# Mutating a nanobody against a putative pterin-4-alpha-carbinolamine dehydratase

The starting design is a 124-residue nanobody that sets its CDR1 and CDR3 loops against several strands and an adjoining loop of the target, a putative pterin-4-alpha-carbinolamine dehydratase.

Target: MNRLSASERQAALRELPGWLELEEREAIGRSYQFKDFSEAFGFMTRVALAAEKADHHPEWRNVYRTVDVVLTTHDAGGVTERDVKLAKAMDAIAERCGAR

Starting binder: QWQLVESGGGLVQAGGSLRLSCTASGRTFGIKAMGWYRQTAGNEREWVAYIERDGDTDYADSVKGRFTISRDNAKNTVYLQMNSLKPEDTAVYYCAAYLFSLRWGPGRGGVLSWGQGTPVTVSS

In silico complex, binder last:
């Protein structure tokens, strides 16, 4: 999977309104806020299944009802379509879990 | 996309005060925290203070009790009030915006942007 060009990344991010590019690395990120820990963990559980099926996994952390996510493709040294596709799946799952 | 603009630096005598400001413009929706770093010639940037979107603050030990960080949500502006200034506070002060909360430490995850820096000189 090839690293997206700057224009390709910008086009993808227009469809991902909660996601931003990070300054210090070739990655995109988003912070999700849920009602409580149960919803945050449910979100992570559903994302874990999607990530395993896609063979592409996020860098993430959870503290209480907050889940912070970074997506990048290490083998490509940057953001690829795999990251964009997983980000879209995460947004869809988060919406069903009541995320902000 | 979006910008950070610092102001308020200058020359001040030891014991004096300065107030720095940093205004974020553009696409600011994703910012969870903002903060200040400072850098002297030949050294790494040193964390000074941060403020979360919800108002929680924290400070480096070297400035605690002398510096206060605050925010004006209506203006998308963060302030650093620096009192009882010492020559050791002489540095270029940089505003930073963060994608993630820094509540668990001033980590490296999620820096969205740095300002250009505003110099502060504290004379003896």
């Amino acid at each position: 999977m090839n690293r997206l060009s700057a224009s390709e990344r910008q086009a993808a991010l227009r469809e991902l309104p909660g996601w931003l590019e990070l300054e210090e690395r070739e990655a995109i990120g988003r912070s999700y806020q849920f009602k409580d820990f149960s919803e945050a963990f449910g979100f992570m559980t559903r994302v874990a299944l999607a990530a395993e099926k896609a063979d592409h996994h996020p860098e993430w952390r959870n503290v209480y009802r907050t889940v912070d996510v970074v997506l990048t493709t290490h083998d490509a040294g940057g953001v690829t379509e795999r990251d964009v596709k997983l980000a879209k799946a995460m947004d869809a799952i988060a919406e069903r879990c009541g995320a902000r | 996309q979006w910008q950070l603009v610092e102001s308020g630096g200058g020359l001040v005598q030891a014991g004096g005060s300065l107030r720095l400001s940093c205004t974020a413009s553009g696409r600011t929706f994703g910012i969870k925290a903002m903060g200040w770093y400072r850098q002297t010639a030949g050294n790494e940037r040193e964390w000074v203070a941060y403020i979360e979107r919800d108002g929680d603050t924290d400070y480096a030990d070297s400035v605690k009790g002398r510096f206060t960080i605050s925010r004006d949500n209506a203006k998308n502006t963060v302030y650093l009030q620096m009192n009882s200034l010492k020559p050791e506070d002489t540095a270029v002060y940089y505003c930073a915006a963060y994608l993630f909360s820094l509540r668990w430490g001033p980590g490296r995850g999620g820096v969205l942007s740095w300002g250009q820096g505003t110099p502060v000189t504290v004379s003896s």

Numbering is sequential along each chain, not by an antibody scheme. In CDR1, R27 hydrogen-bonds to the backbone of target P17, and K32 rests on target S31. In CDR3, L99 and F100 lie across the strands, while V111 and L112 follow the target loop from L20 to E24.

All structures and mutation effects are computed predictions, not measurements. Each round mutates the best design so far, called the reference.

## Round 1: D to N at position 58, F to L at 100, L to F at 112

Binder D58 has no stable contact, F100 covers target S31, D68 and V70, and L112 meets target L20. These mutations yield a looser predicted binder, and the reference stands. The variant cannot be placed reliably, so contacts offer no explanation.

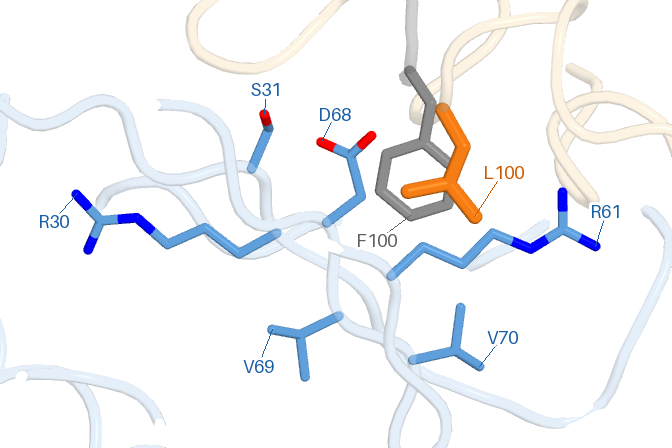
F to L at position 100, with the old side chain gray, the new one orange, and target residues including S31, D68 and V70 blue. Here and below, any dashes link polar atoms that lie close in one sampled model; the discussion ignores those that don't recur across predictions.

## Round 2: K to R at position 32, L to A at 99

Binder K32 rests on target S31, and L99 on target L22, G29 and R30. The variant is predicted to bind more strongly and becomes the reference. R32 hydrogen-bonds to both backbone and side chain of target S31, A99 only grazes the surface, and F100 gains target R30 and V69. The new bonds plausibly outweigh the lost leucine packing, though neither mutation is tested alone.

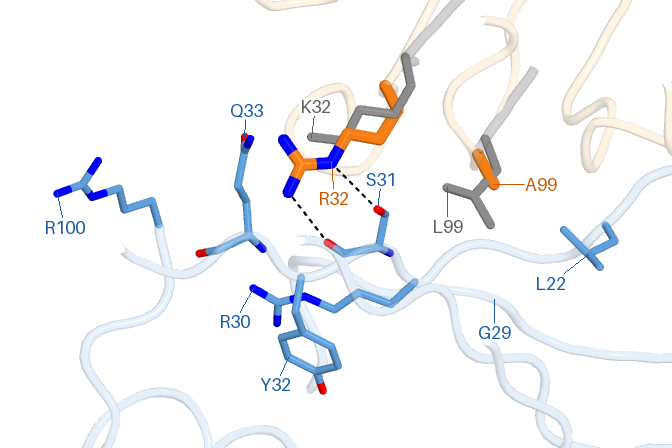
K to R at position 32 and L to A at 99, near target L22, G29 and S31.

## Round 3: R to L at position 32, R to S at 103, G to P at 110

Binder R32 bonds to target S31, R103 has no lasting partner, and G110 brushes target L22. Predicted binding deteriorates sharply, and the mutations are dropped. No dependable pose emerges. Leucine cannot make arginine's side-chain hydrogen bonds, and proline may distort CDR3.

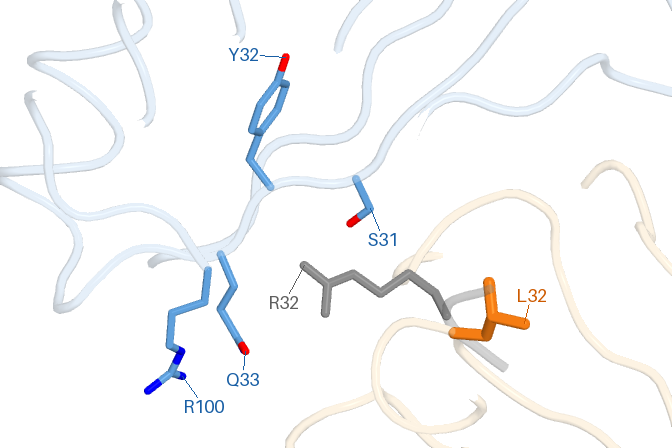
R to L at position 32, near target S31, Y32 and Q33.

## Round 4: G to Y at position 30, A to L at 99

Binder G30 skims target P17, G18 and L20, while A99 skims target L22 and S31. The pair yields a tighter predicted binder and is carried forward. Y30 packs against target G18 and L20, and the restored L99 against target G29, although R27 loses target L13 and L16. Both larger side chains probably fill space left open before.

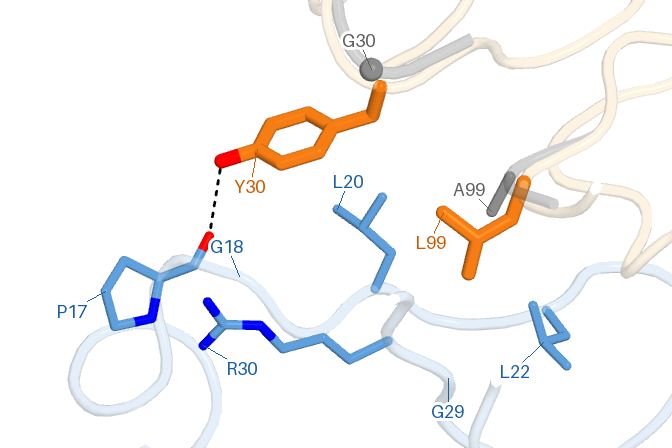
G to Y at position 30 and A to L at 99, near target G18, L20 and G29, with the old binder overlaid on the new pose.

## Round 5: G to K at position 109, L to F at 112

Binder G109 has no regular contact, and L112 lies against target L20. The variant is expected to bind far less strongly than the reference and is set aside. K109 grazes target E24, F112 keeps target L20, and W114 gains target E23. These contacts do not explain the loss.

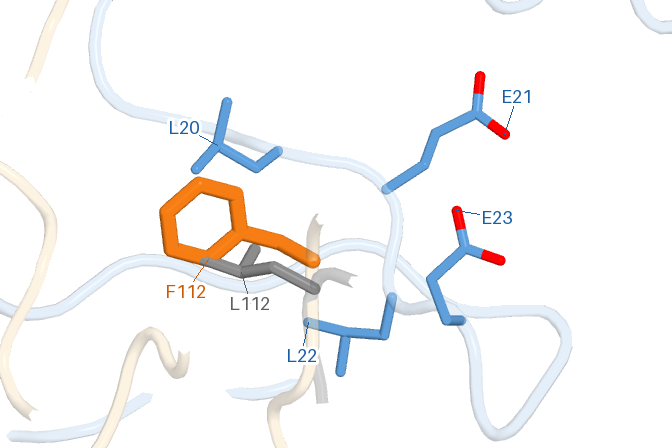
L to F at position 112, beside target L20 to E23.

## Round 6: F to L at position 100, L to F at 112

Binder F100 covers target S31, D68 and V70, and L112 touches target L20. Modelled binding falls steeply, leaving the reference unchanged. L100 meets target R30 and D68, F112 stays on target L20, and W104 loses target V63. Despite contacts gained nearby, leucine may cover the strands less well than a flat ring.

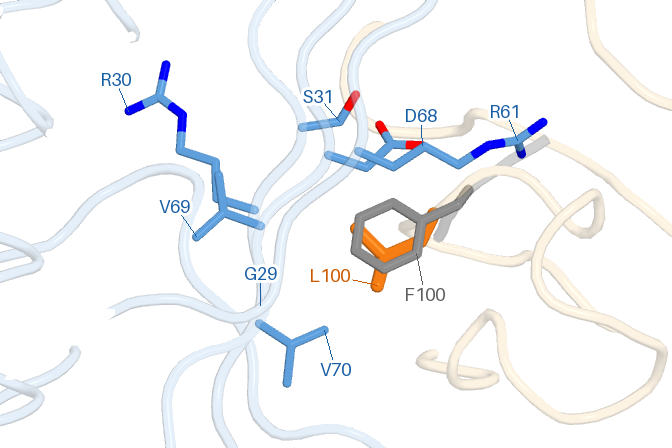
F to L at position 100, over target R30, S31, D68 and V70.

## Round 7: F to N at position 100, L to H at 112

Binder F100 sits on target S31, D68 and V70, and L112 on target L20. The replacements yield a much looser predicted binder, which is discarded. Its placement is uncertain, but making two packing residues polar probably raises the cost of burying them.

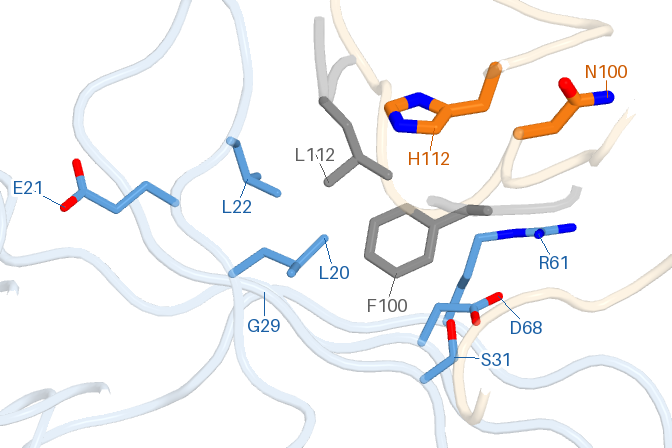
F to N at position 100 and L to H at 112, near target L20, S31 and D68.

## Round 8: F to H at position 100, W to Q at 104

Binder F100 contacts target S31, D68 and V70, and W104 contacts target R61 and V63. The variant is computed to bind far more weakly, so the reference remains. No trustworthy pose results. The smaller, more polar side chains may supply too little packing surface.

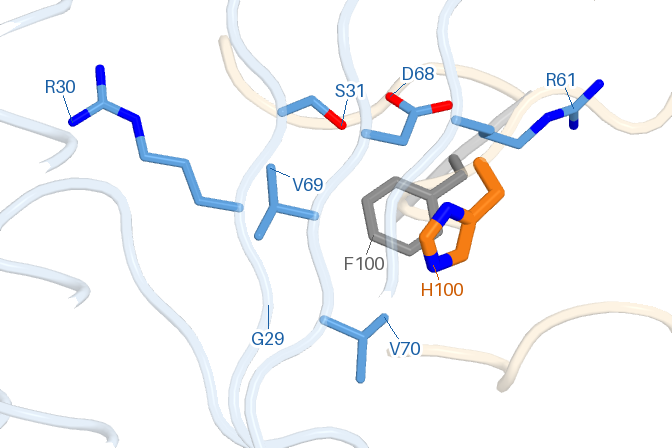
F to H at position 100, over target S31, D68 and V70.

## Round 9: Y to L at position 30, G to P at 107

Binder Y30 lies on target G18 and L20, and G107 brushes target E24. Predicted binding deteriorates greatly, and neither mutation is kept. L30 retains only target L20, while P107 meets target R61 and W104 loses it. Reduced CDR1 coverage or a reshaped CDR3 could be responsible.

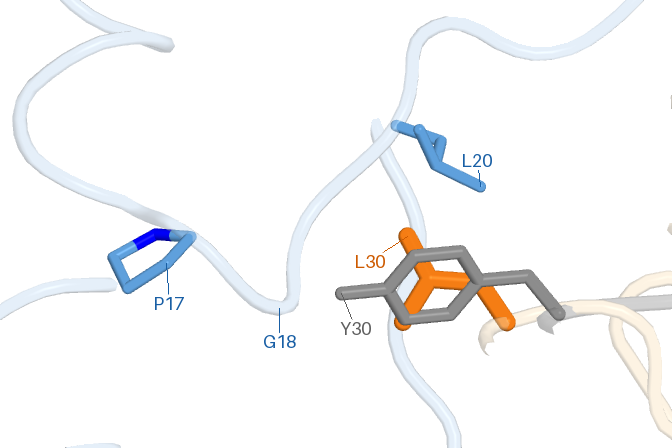
Y to L at position 30, beside target P17, G18 and L20.

## Round 10: V to N at position 111, L to F at 112

Binder V111 bonds through its backbone to target E23 and E24 and packs against the latter, while L112 meets target L20. The mutations yield a far looser modelled binder and are dropped. N111 packs against and bonds to target E23, but the backbone pairing is gone. F112 keeps target L20, whereas Y30 trades it for target Q33. Losing the pairing may let the binder shift.

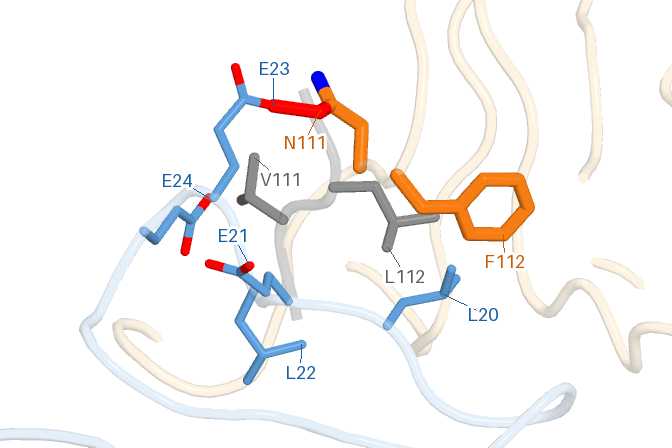
V to N at position 111 and L to F at 112, along target L20 to E24.

## Round 11: P to L at position 106, G to K at 109, L to F at 112

Binder P106 and G109 lack stable contacts, and L112 rests on target L20. The variant is predicted to bind more strongly and becomes the reference. L106 grazes target V70, K109 skims the target loop, and F112 keeps target L20. R32 gains a salt bridge to target D68, L99 adds target L22, and F100 exchanges target S31 for G29. W2 and W104 lose target L20 and V63, respectively.

Only position 106 distinguishes this variant from round 5, so that mutation accounts for the reversal in this background. Since L106 touches so little, removing proline probably helps by letting CDR3 settle differently.

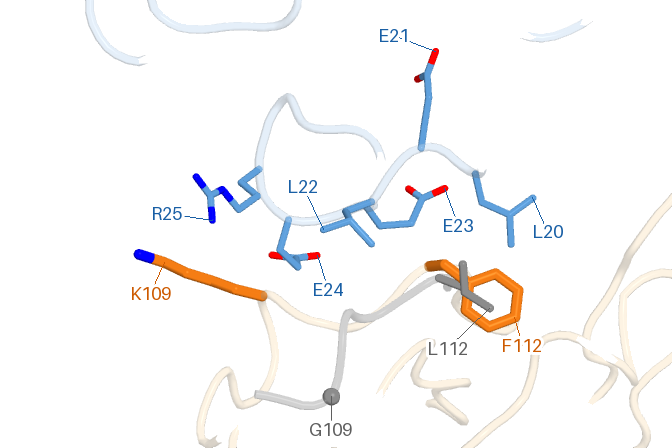
G to K at position 109 and L to F at 112, along target L20 to R25.

## Round 12: F to D at position 100, V to H at 111

Binder F100 covers target G29, D68 and V70, and V111 pairs with the backbone of target E23. Computed binding worsens sharply, and the reference holds. The pose is unresolved, but an aspartate near target D68 would likely add repulsion while removing packing.

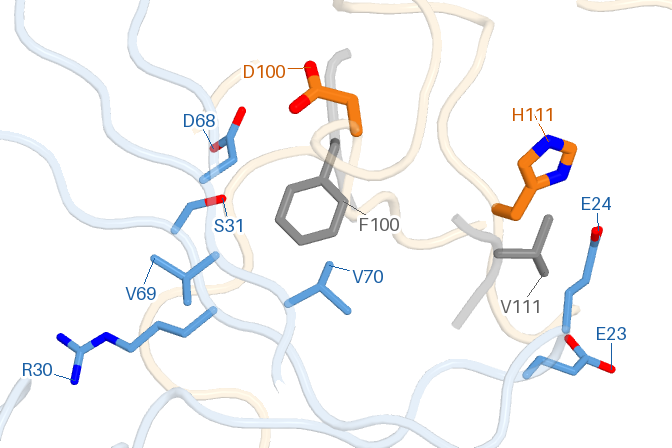
F to D at position 100 and V to H at 111, near target E23, D68 and V70.

## Round 13: W to M at position 104, F to I at 112

Binder W104 spans target E59, W60, R61, D68 and V70, and F112 meets target L20. The pair yields a much looser predicted binder and is not retained. M104 reaches only target R61 and D68, I112 moves to target L22, and R32 loses its salt bridge. Methionine probably cannot replace the broad indole, though isoleucine may contribute.

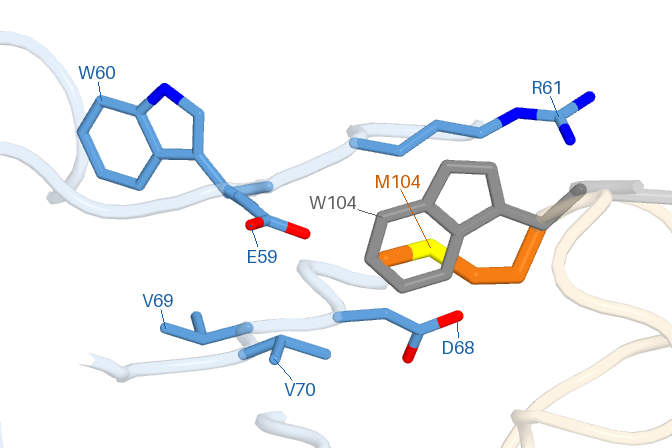
W to M at position 104, over target E59, W60, R61, D68 and V70.

## Round 14: Y to T at position 30, A to V at 33, F to L at 100

Binder Y30 touches target G18 and L20, A33 has no consistent partner, and F100 covers target G29, D68 and V70. The variant is expected to bind far less strongly and is discarded. It has no reliable placement, possibly because two aromatic contacts disappear together.

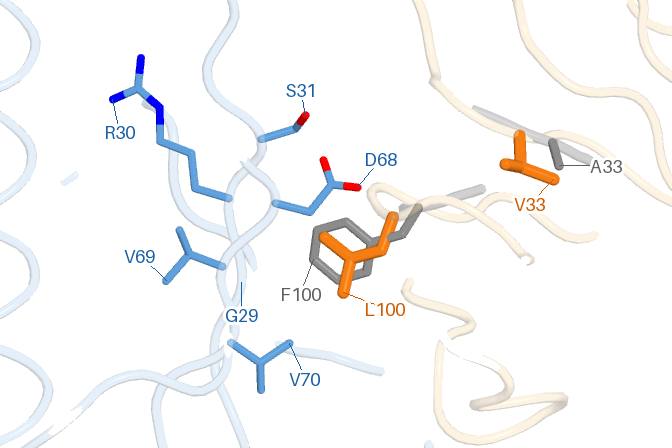
A to V at position 33 and F to L at 100, with target G29, D68 and V70.

## Round 15: L to N at position 99, R to K at 108

Binder L99 packs against target L22 and G29, and R108 forms a salt bridge with target E24. Predicted binding drops steeply, and the reference stays. N99 shifts to target L20, which Y30 loses, and K108 only brushes target E24. Lost hydrophobic packing and the lost bridge are both plausible causes.

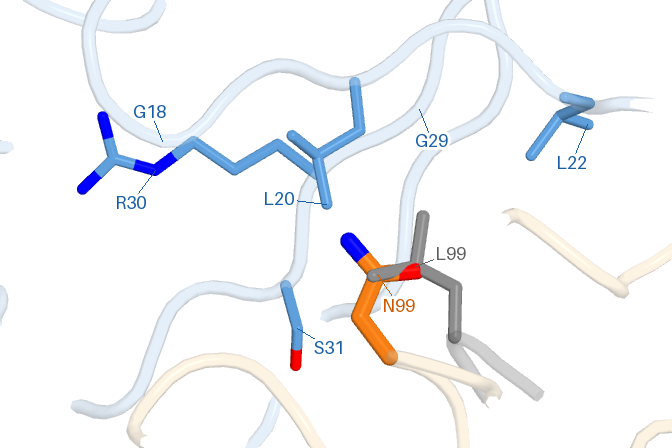
L to N at position 99, near target L20, L22 and G29.

## Round 16: R to K at position 108, K to W at 109

Binder R108 bridges to target E24, and K109 skims target L22, E24 and R25. The mutations yield a far looser modelled binder and are dropped. K108 again makes no bridge, W109 lies against target R25, and R32 loses its bonds to target S31 and D68. Positive charge alone seems insufficient at position 108, although the bulky tryptophan may also disturb the fit.

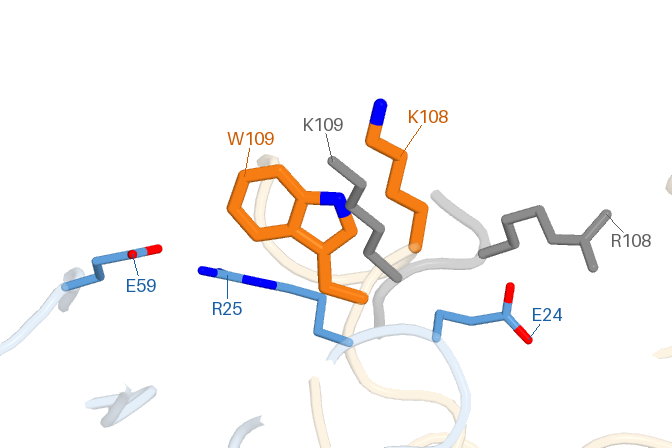
R to K at position 108 and K to W at 109, near target E24, R25 and E59.

## The resulting design and what the target favors

The best design comes from round 11: QWQLVESGGGLVQAGGSLRLSCTASGRTFYIRAMGWYRQTAGNEREWVAYIERDGDTDYADSVKGRFTISRDNAKNTVYLQMNSLKPEDTAVYYCAAYLFSLRWGLGRKGVFSWGQGTPVTVSS

It carries Y30, R32, L106, K109 and F112 as changes from the start. Its predicted binding is far better, with moderate confidence in the interface.

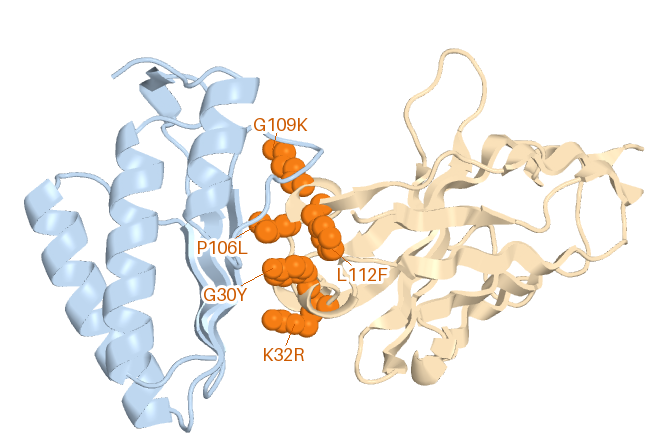
The final complex, with the target pale blue, the binder pale orange and the changed side chains as orange spheres.

The predictions favor broad aromatic side chains on the target's strands: F100 over target G29, D68 and V70, and W104 extending to target E59, W60 and R61. Along the target loop, they favor Y30 on target G18 and L20, a nonpolar residue at 99 near target L22, and leucine or phenylalanine at 112 against target L20.

The favored polar anchors are R32 to target S31 and D68, R108 to target E24, and the V111 backbone to target E23. Framework W114 also meets target E23 and E24. K109 with F112 is favored when leucine replaces proline at 106, but not with proline there.

Variants are predicted to fare worse when they shrink the aromatics at 30, 100 or 104, put polar residues at 99, 100, 111 or 112, exchange R108 for lysine, or add proline to CDR3. Each of these changes comes with other mutations, so their individual costs remain inferences.